Mutating a minibinder against a bacterial bifunctional nuclease family protein

This site poses a problem of mixed chemistry. The target, a bacterial protein of the bifunctional nuclease family, presents aromatic and aliphatic side chains on its strands, bordered by acidic residues and exposed backbone. A binder has to cover the greasy surface while compensating any polar groups it strips of water.

Target sequence: MIPVEVSGISISPPYQGYVVILKEKEGEQWLPIFIGATEAHTISLLLQGLKYVRPLTYDMFHNLLEASQAKVLRVEVTELKENTFYALVYLQTVDGEKKIDARPSDAIALALKTEAPVFVAPEVFTEAGMRGEIAQAEDLPSPPSEDRLAELNRKLNEAVEREAYEEAARLRDEIKELEQKAKDEPAPGKE

Starting binder, a helical minibinder of 64 residues: QSEKEKLLDLIYRLAKEIRKVDDMEEFQKIFIEIRRAKREAEKYMDDDEVQEVYNLIQAAIIKQ

The two are predicted to dock like this:
Amino acid sequence: MIPVEVSGISISPPYQGYVVILKEKEGEQWLPIFIGATEAHTISLLLQGLKYVRPLTYDMFHNLLEASQAKVLRVEVTELKENTFYALVYLQTVDGEKKIDARPSDAIALALKTEAPVFVAPEVFTEAGMRGEIAQAEDLPSPPSEDRLAELNRKLNEAVEREAYEEAARLRDEIKELEQKAKDEPAPGKE
Amino acid sequence: QSEKEKLLDLIYRLAKEIRKVDDMEEFQKIFIEIRRAKREAEKYMDDDEVQEVYNLIQAAIIKQ
């Protein structure tokens, strides 16, 4: 098993699709795993350390594991079969070690949430890996316009007044994301 | 047409095709086909050709 890091999320050209990039820790290989917008958003939040007012599915999974005295030991992307990537979540439980079948996107999200190490089988790198530098993705986002932030804050206030708390949570997250992008300096050469 | 040329033609054709795909499962299938063709073609390529094909594939799967 080859140790990897979750390097980031990039836009994939078709369908407004997304790709999560798993980069070999001690080498030049990387693995693109193509995922949907919902899964990409979740992974992006976890990479940024952003939290919602209400627990998301992966927060609840983590809470259920803690309540059950189970610990995520590691995540592995184990095989590519019929063009589908397979992953396992390894748990330490009171009854010993268990393996849980998962989509790679879900396993990666759980690994990020629990700070568990991520691995890729060598055979998966042989079949689907890329070797070389990742070209710089689209430029880091410009600071959000003041008009856009003002609009979002107005919508947030209206959602709170209506007691539309799920909408308010989404709006708070969008505002936080835009404010975070406005504060971030580009990494040198980054990516 | 040599084996190298057949494999490169396949890679370039698939790289164009993948950009028109509107289904994620089909996108991933074609990407795996490109990877397999690239792996076989590398036996016949020099370093510059390998880099050129790498850049082609990366541009097809990641927006730049």

All structures and effects on binding described here are computed predictions, and none comes from a laboratory measurement. Each round mutates the reference, meaning the best design so far, which at first is the starting binder.

Round 1 makes R36Y in the binder's second helix, where the arginine forms a salt bridge with target E127. Predicted target engagement is greatly reduced relative to the reference, and the mutation is dropped. The variant cannot be placed reliably on the target, so its contacts are unknown. Losing a positive charge beside the glutamate is a plausible cause, as is the bulk of the ring.

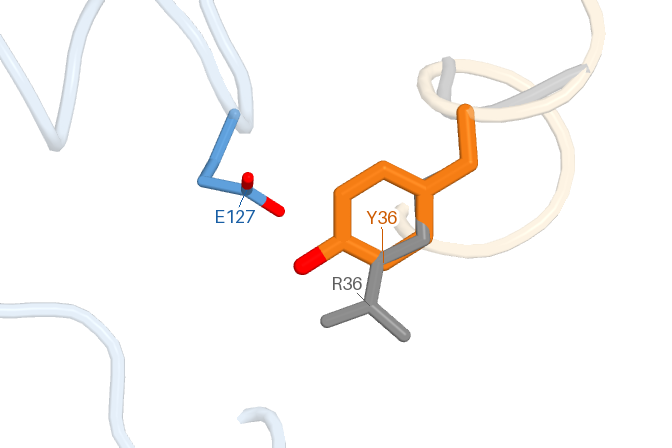
Binder mutation R36Y beside target E127, with the old side chain in gray, the new one in orange and the target in blue. In every panel, a dashed line is a polar contact in that particular model; the text counts only contacts that most of the models share.

Round 2 makes K63M in the binder's C-terminal tail. The lysine pairs backbone to backbone with target I11, lies against I11 and E138, and forms a salt bridge with the latter. In summary, K63M is a predicted setback. Methionine keeps the I11 interactions but loses E138, and binder I62 moves from target W30 to S10. The missing charge, the rearranged tail or both probably account for the cost.

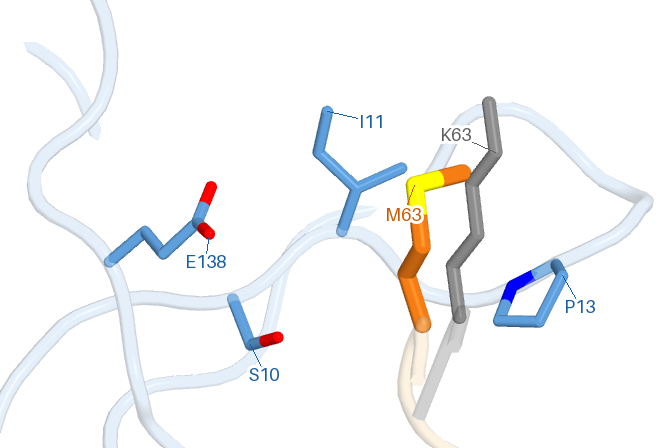
Binder mutation K63M with target S10, I11, P13 and E138.

Round 3 makes R35P+Q58A. Binder R35, in the second helix, hydrogen bonds to the backbone of target T126 and G129 and rests on A128 and G129. Binder Q58, in the third helix, contacts target W30, I134 and A135 and bonds to the A135 backbone. When introduced into this binder, the pair is predicted to impair binding severely. No dependable complex emerges. Both mutations remove hydrogen-bonding side chains, and proline may also distort the helix, but their shares cannot be separated.

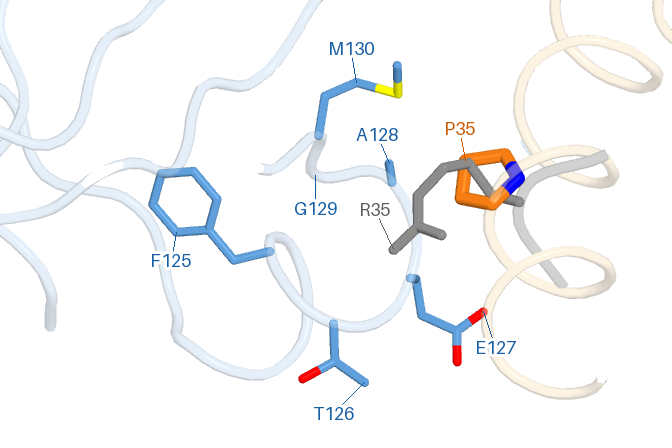
Binder mutation R35P with the target stretch from F125 to M130.

Round 4 makes F27Y+I62M. Binder F27, in the second helix, sits against target P14 and F34, while I62 in the tail touches target W30. The modelled effect on engagement is a large reduction, and the binding geometry becomes uncertain. The added hydroxyl may be poorly accommodated, or flexible methionine may hold the tail less well than branched isoleucine.

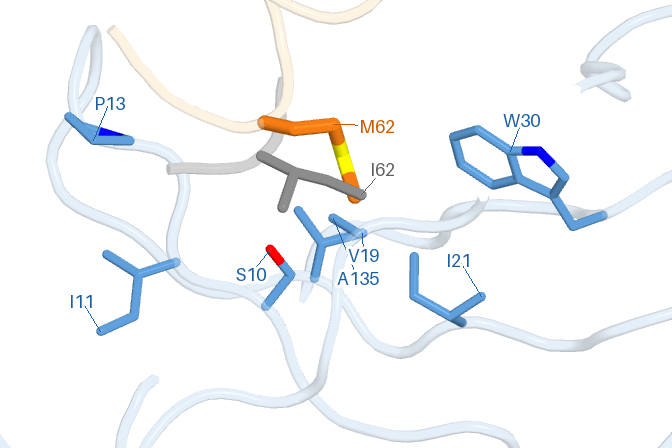
Binder mutation I62M with nearby target residues, including S10, I11, I21 and W30.

Round 5 makes Y54Q in the third helix. The tyrosine lies against target W30 and the run from M130 to E133, hydrogen bonding to W30 and the backbone of G132 and E133. The computed result is a setback. Glutamine reaches only target M130 and R131, with a bond to the R131 backbone. Binder Q58 also loses its bond to target A135, and binder I61 its contact with target W30. The ring and its hydroxyl seem to span this region in a way the smaller amide cannot.

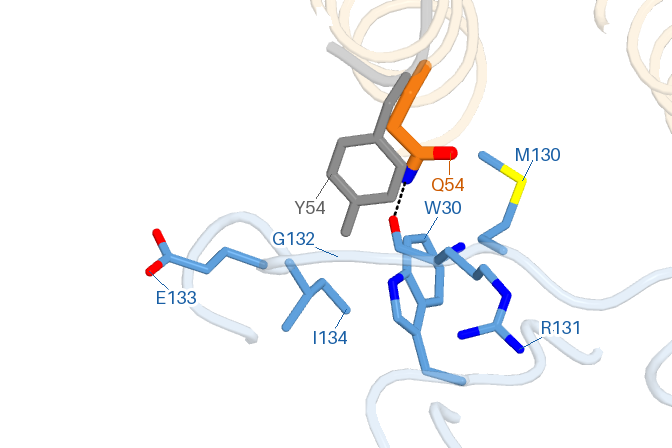
Binder mutation Y54Q with target W30 and M130 through I134.

Round 6 makes I62M+K63Y, changing the tail residue that touches target W30 and its neighbour, which holds target I11 and E138. In this binder, the two are expected to weaken binding sharply, and there is no trustworthy placement to inspect. Tyrosine cannot replace the lysine's salt bridge, and I62M has now appeared in two heavy losses, but neither is tested alone.

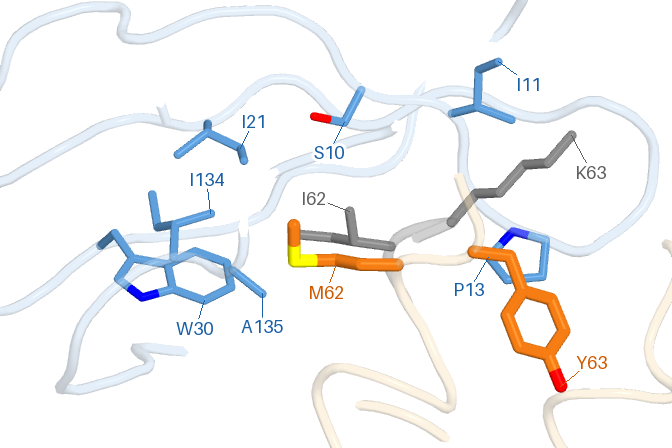
Binder mutations I62M+K63Y with target residues including S10, I11, W30 and I134.

Round 7 makes V21A+Q28H. Binder V21, in the loop after the first helix, only grazes target P14. Binder Q28, in the second helix, rests on target F34 and F85 and hydrogen bonds to the N83 backbone. Predicted engagement falls far below that of the reference, with no clear binding mode. Histidine may be unable to match the reach of glutamine, although the smaller loop residue could also be responsible.

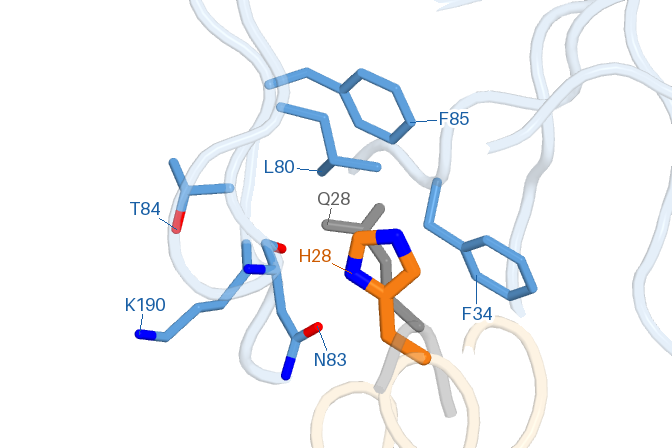
Binder mutation Q28H with target residues including F34, L80, N83 and F85.

Round 8 makes F31I in the second helix, where the phenylalanine sits among target P32, F34, A128 and M130. The prediction amounts to a major setback, and the variant finds no convincing position on the target. Isoleucine is also hydrophobic, so size and shape are the likely issue: a short, branched side chain would not fill this nonpolar patch as a flat ring does.

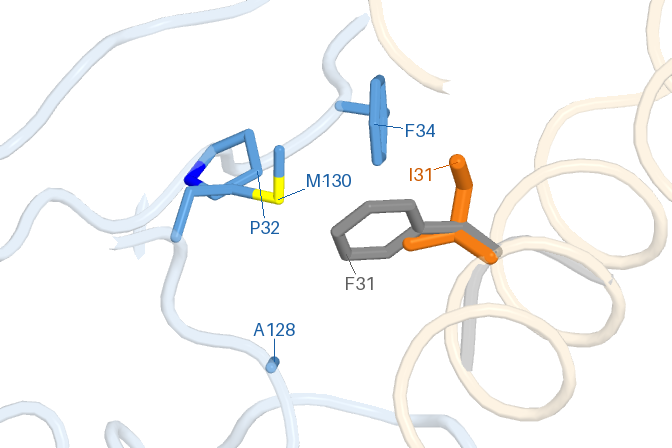
Binder mutation F31I with target P32, F34, A128 and M130.

Round 9 makes V50A in the third helix, at a position with no persistent target contact. When introduced, V50A improves predicted binding, and the variant becomes the reference. Alanine makes no lasting contact either, so the interface does not explain the gain. Its greater helix propensity, or a change in how the binder's helices fit together, might contribute.

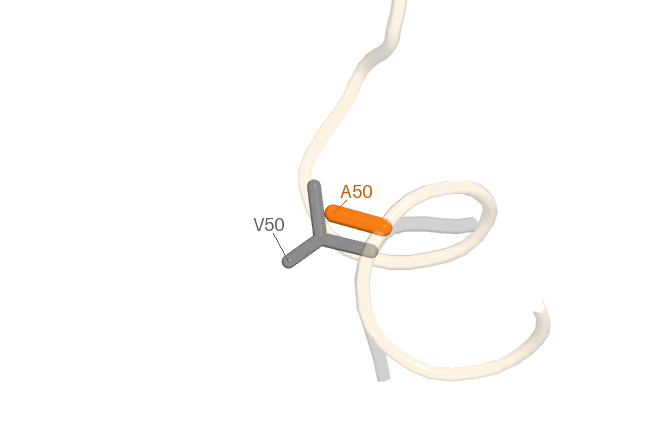
Binder mutation V50A, with no target residue near enough to be drawn.

Round 10 makes R39S+A60R. Binder R39, in the second helix, touches target T126 and forms a salt bridge with E127, while A60 in the third helix just brushes target P13. Modelled engagement is much lower than for the reference, and the complex is too uncertain to read. The cause could be the loss of the salt bridge or crowding by a long, charged side chain where alanine was.

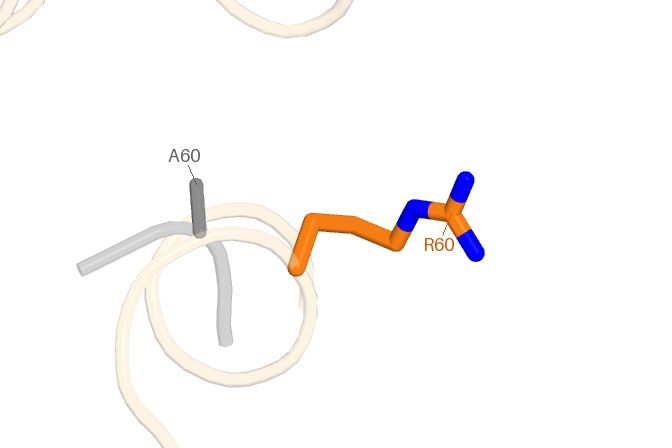
Binder mutation A60R, with no target residue within drawing distance.

Round 11 makes I32T+R36H, both in the second helix. The isoleucine contacts target L80 and A128, and the arginine pairs with target E127. Overall, this is a large predicted setback that leaves no reliable structure of the complex. Threonine brings a hydroxyl to a nonpolar contact, and histidine is shorter than arginine and mostly uncharged, so either could be at fault.

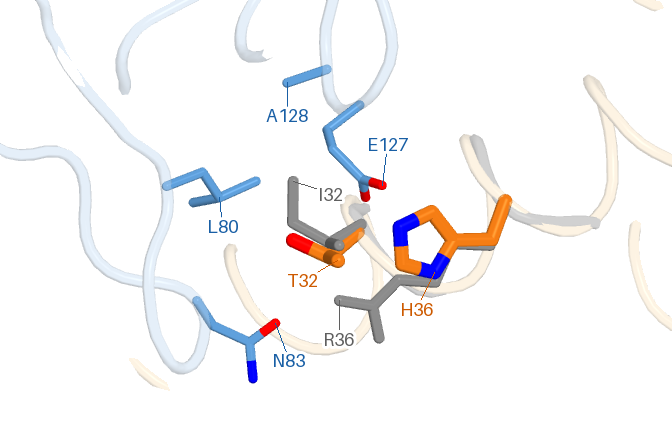
Binder mutations I32T+R36H with target L80, N83, E127 and A128.

Round 12 makes M24H+D47E. Binder M24, early in the second helix, lies on target F34 and I35, while D47 in the third helix has no stable contact with the target. Introduced together, they are predicted to improve binding, and both join V50A in the reference. Histidine keeps the methionine's partners and adds target G36, whereas E47 stays out of the interface. Binder F27 trades target P14 for S12, and binder Q28 gains a hydrogen bond to the backbone of target F34. Better seating of this end of the helix may be the reason, though neither mutation can be credited alone.

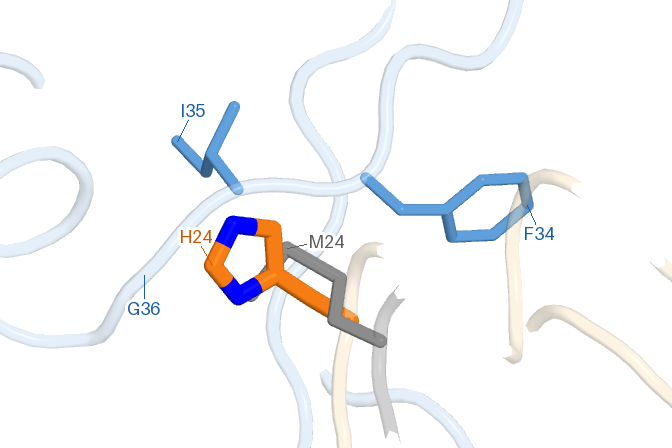
Binder mutation M24H with target F34, I35 and G36.

Round 13 makes F27K+I32L in the second helix. In the reference, the phenylalanine contacts target S12, Y15 and F34, and the isoleucine target L80 and A128. Computed engagement is improved, and both mutations are carried forward. Lysine still lies along target S12 and F34 but now hydrogen bonds to S12 and the P13 backbone. Leucine keeps target L80 and A128 and adds N83. Binder D22, in the nearby loop, comes to touch target P14 and Q16 and bonds to the Q16 backbone, while binder Q28 gives up its bond to target N83. Lysine plausibly suits this boundary by offering a carbon chain to the ring and an amine to the polar groups, but leucine may supply some or all of the gain.

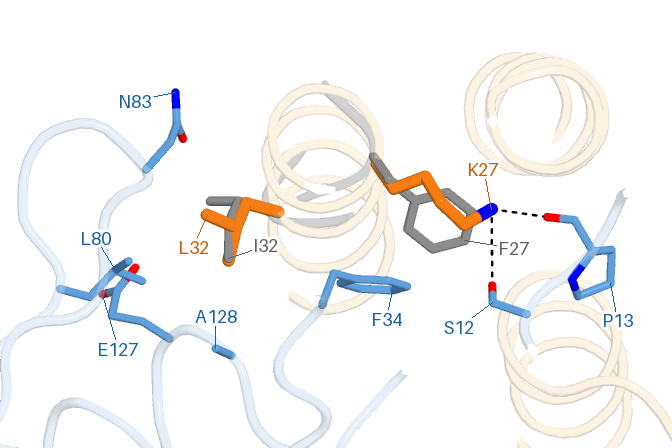
Binder mutations F27K+I32L with target residues including S12, P13, F34, L80, N83 and A128.

Round 14 makes I57A in the third helix, where the isoleucine leans on target M130. The outcome is a predicted setback. Alanine hardly reaches the methionine, and binder D22 loses its contacts with target P14 and Q16. The larger side chain probably covers hydrophobic surface and helps set the angle at which the binder lies.

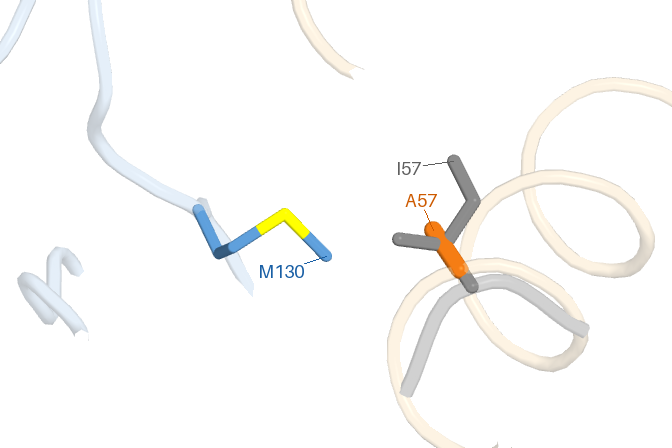
Binder mutation I57A with target M130.

Round 15 makes Q58M+A60Y in the third helix. The glutamine contacts target W30, I134 and A135 and bonds to the backbone of E133 and A135, while the alanine skims target S12 and P13. Placed in this binder, the pair is expected to impair binding greatly. Methionine touches target W30, I134 and L140 without those hydrogen bonds, and tyrosine meets target P143 and P144. The whole binder shifts, bringing its I18 onto target F34 and taking its D22 away from target P14 and Q16. Lost polar anchoring, added bulk or both may drive the move.

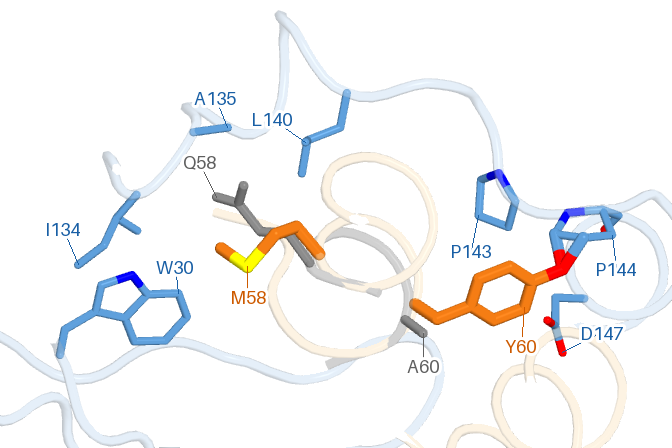
Binder mutations Q58M+A60Y with target residues including W30, I134, L140, P143 and P144.

Round 16 makes R19Y+R39S. Binder R19, in the first helix, rests on target P13, and binder R39 forms its salt bridge with target E127. Predicted engagement is comparable to that of the reference, which stays unchanged. Tyrosine keeps the P13 contact, serine has no regular partner, and binder D22 lets go of target Q16. The salt bridge thus looks dispensable here, unless the tyrosine compensates. That points toward A60R as the trouble in round 10, although the reference has changed in between.

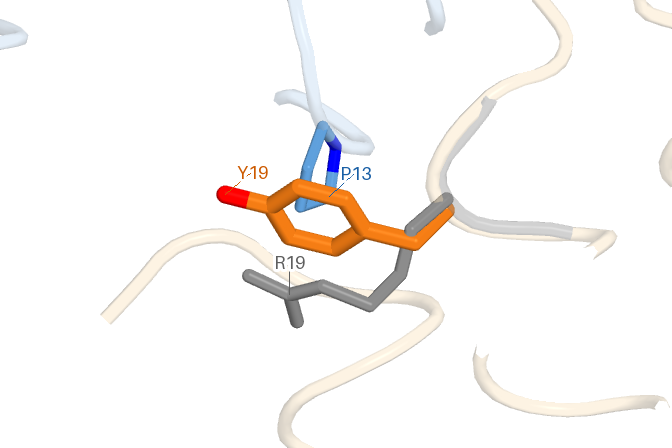
Binder mutation R19Y with target P13.

The best design overall is the reference from round 13. It carries M24H+F27K+I32L+D47E+V50A, has a confidently modelled interface, and is predicted to bind far better than the starting binder.

Final sequence: QSEKEKLLDLIYRLAKEIRKVDDHEEKQKIFLEIRRAKREAEKYMDEDEAQEVYNLIQAAIIKQ

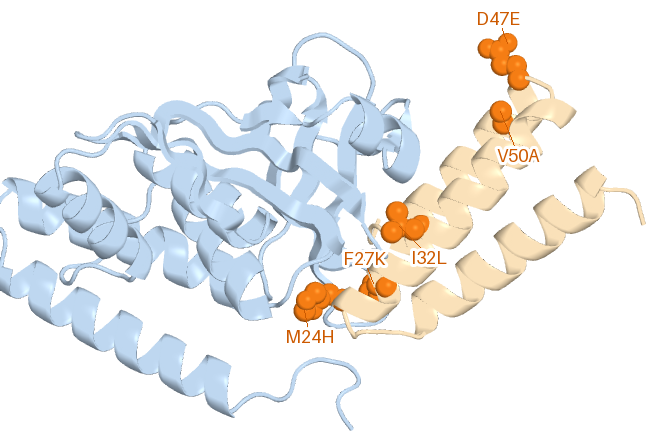
The whole final complex, with the target in pale blue, the binder in pale orange and the side chains that differ from the start as orange spheres.

The predictions favor a binder whose second and third helices cover the target's hydrophobic strand surface and hydrogen bond to the backbone around it. Single mutations give the clearest guidance: an aromatic ring at binder position 31 for target P32, F34, A128 and M130, tyrosine at 54 for target W30 and the nearby backbone, and a sizeable aliphatic side chain at 57 for target M130. They also favor binder R36 and K63 near the target's glutamates, although the starting salt bridges of these two do not persist in the final model. Binder I61 and K63 fasten the C-terminal end to target S12 and I11 through their backbones.

Paired mutations suggest, less firmly, histidine at binder position 24, lysine at 27 and leucine at 32, along with keeping the hydrogen-bonding side chains of Q28, R35 and Q58 and the isoleucine at 62. Away from the interface, alanine is preferred to valine at 50. The predictions argue against shrinking the central hydrophobic contacts and, more tentatively, against proline within the second helix, bulky residues at binder position 60, and nonpolar replacements for side chains that bond to the target's backbone.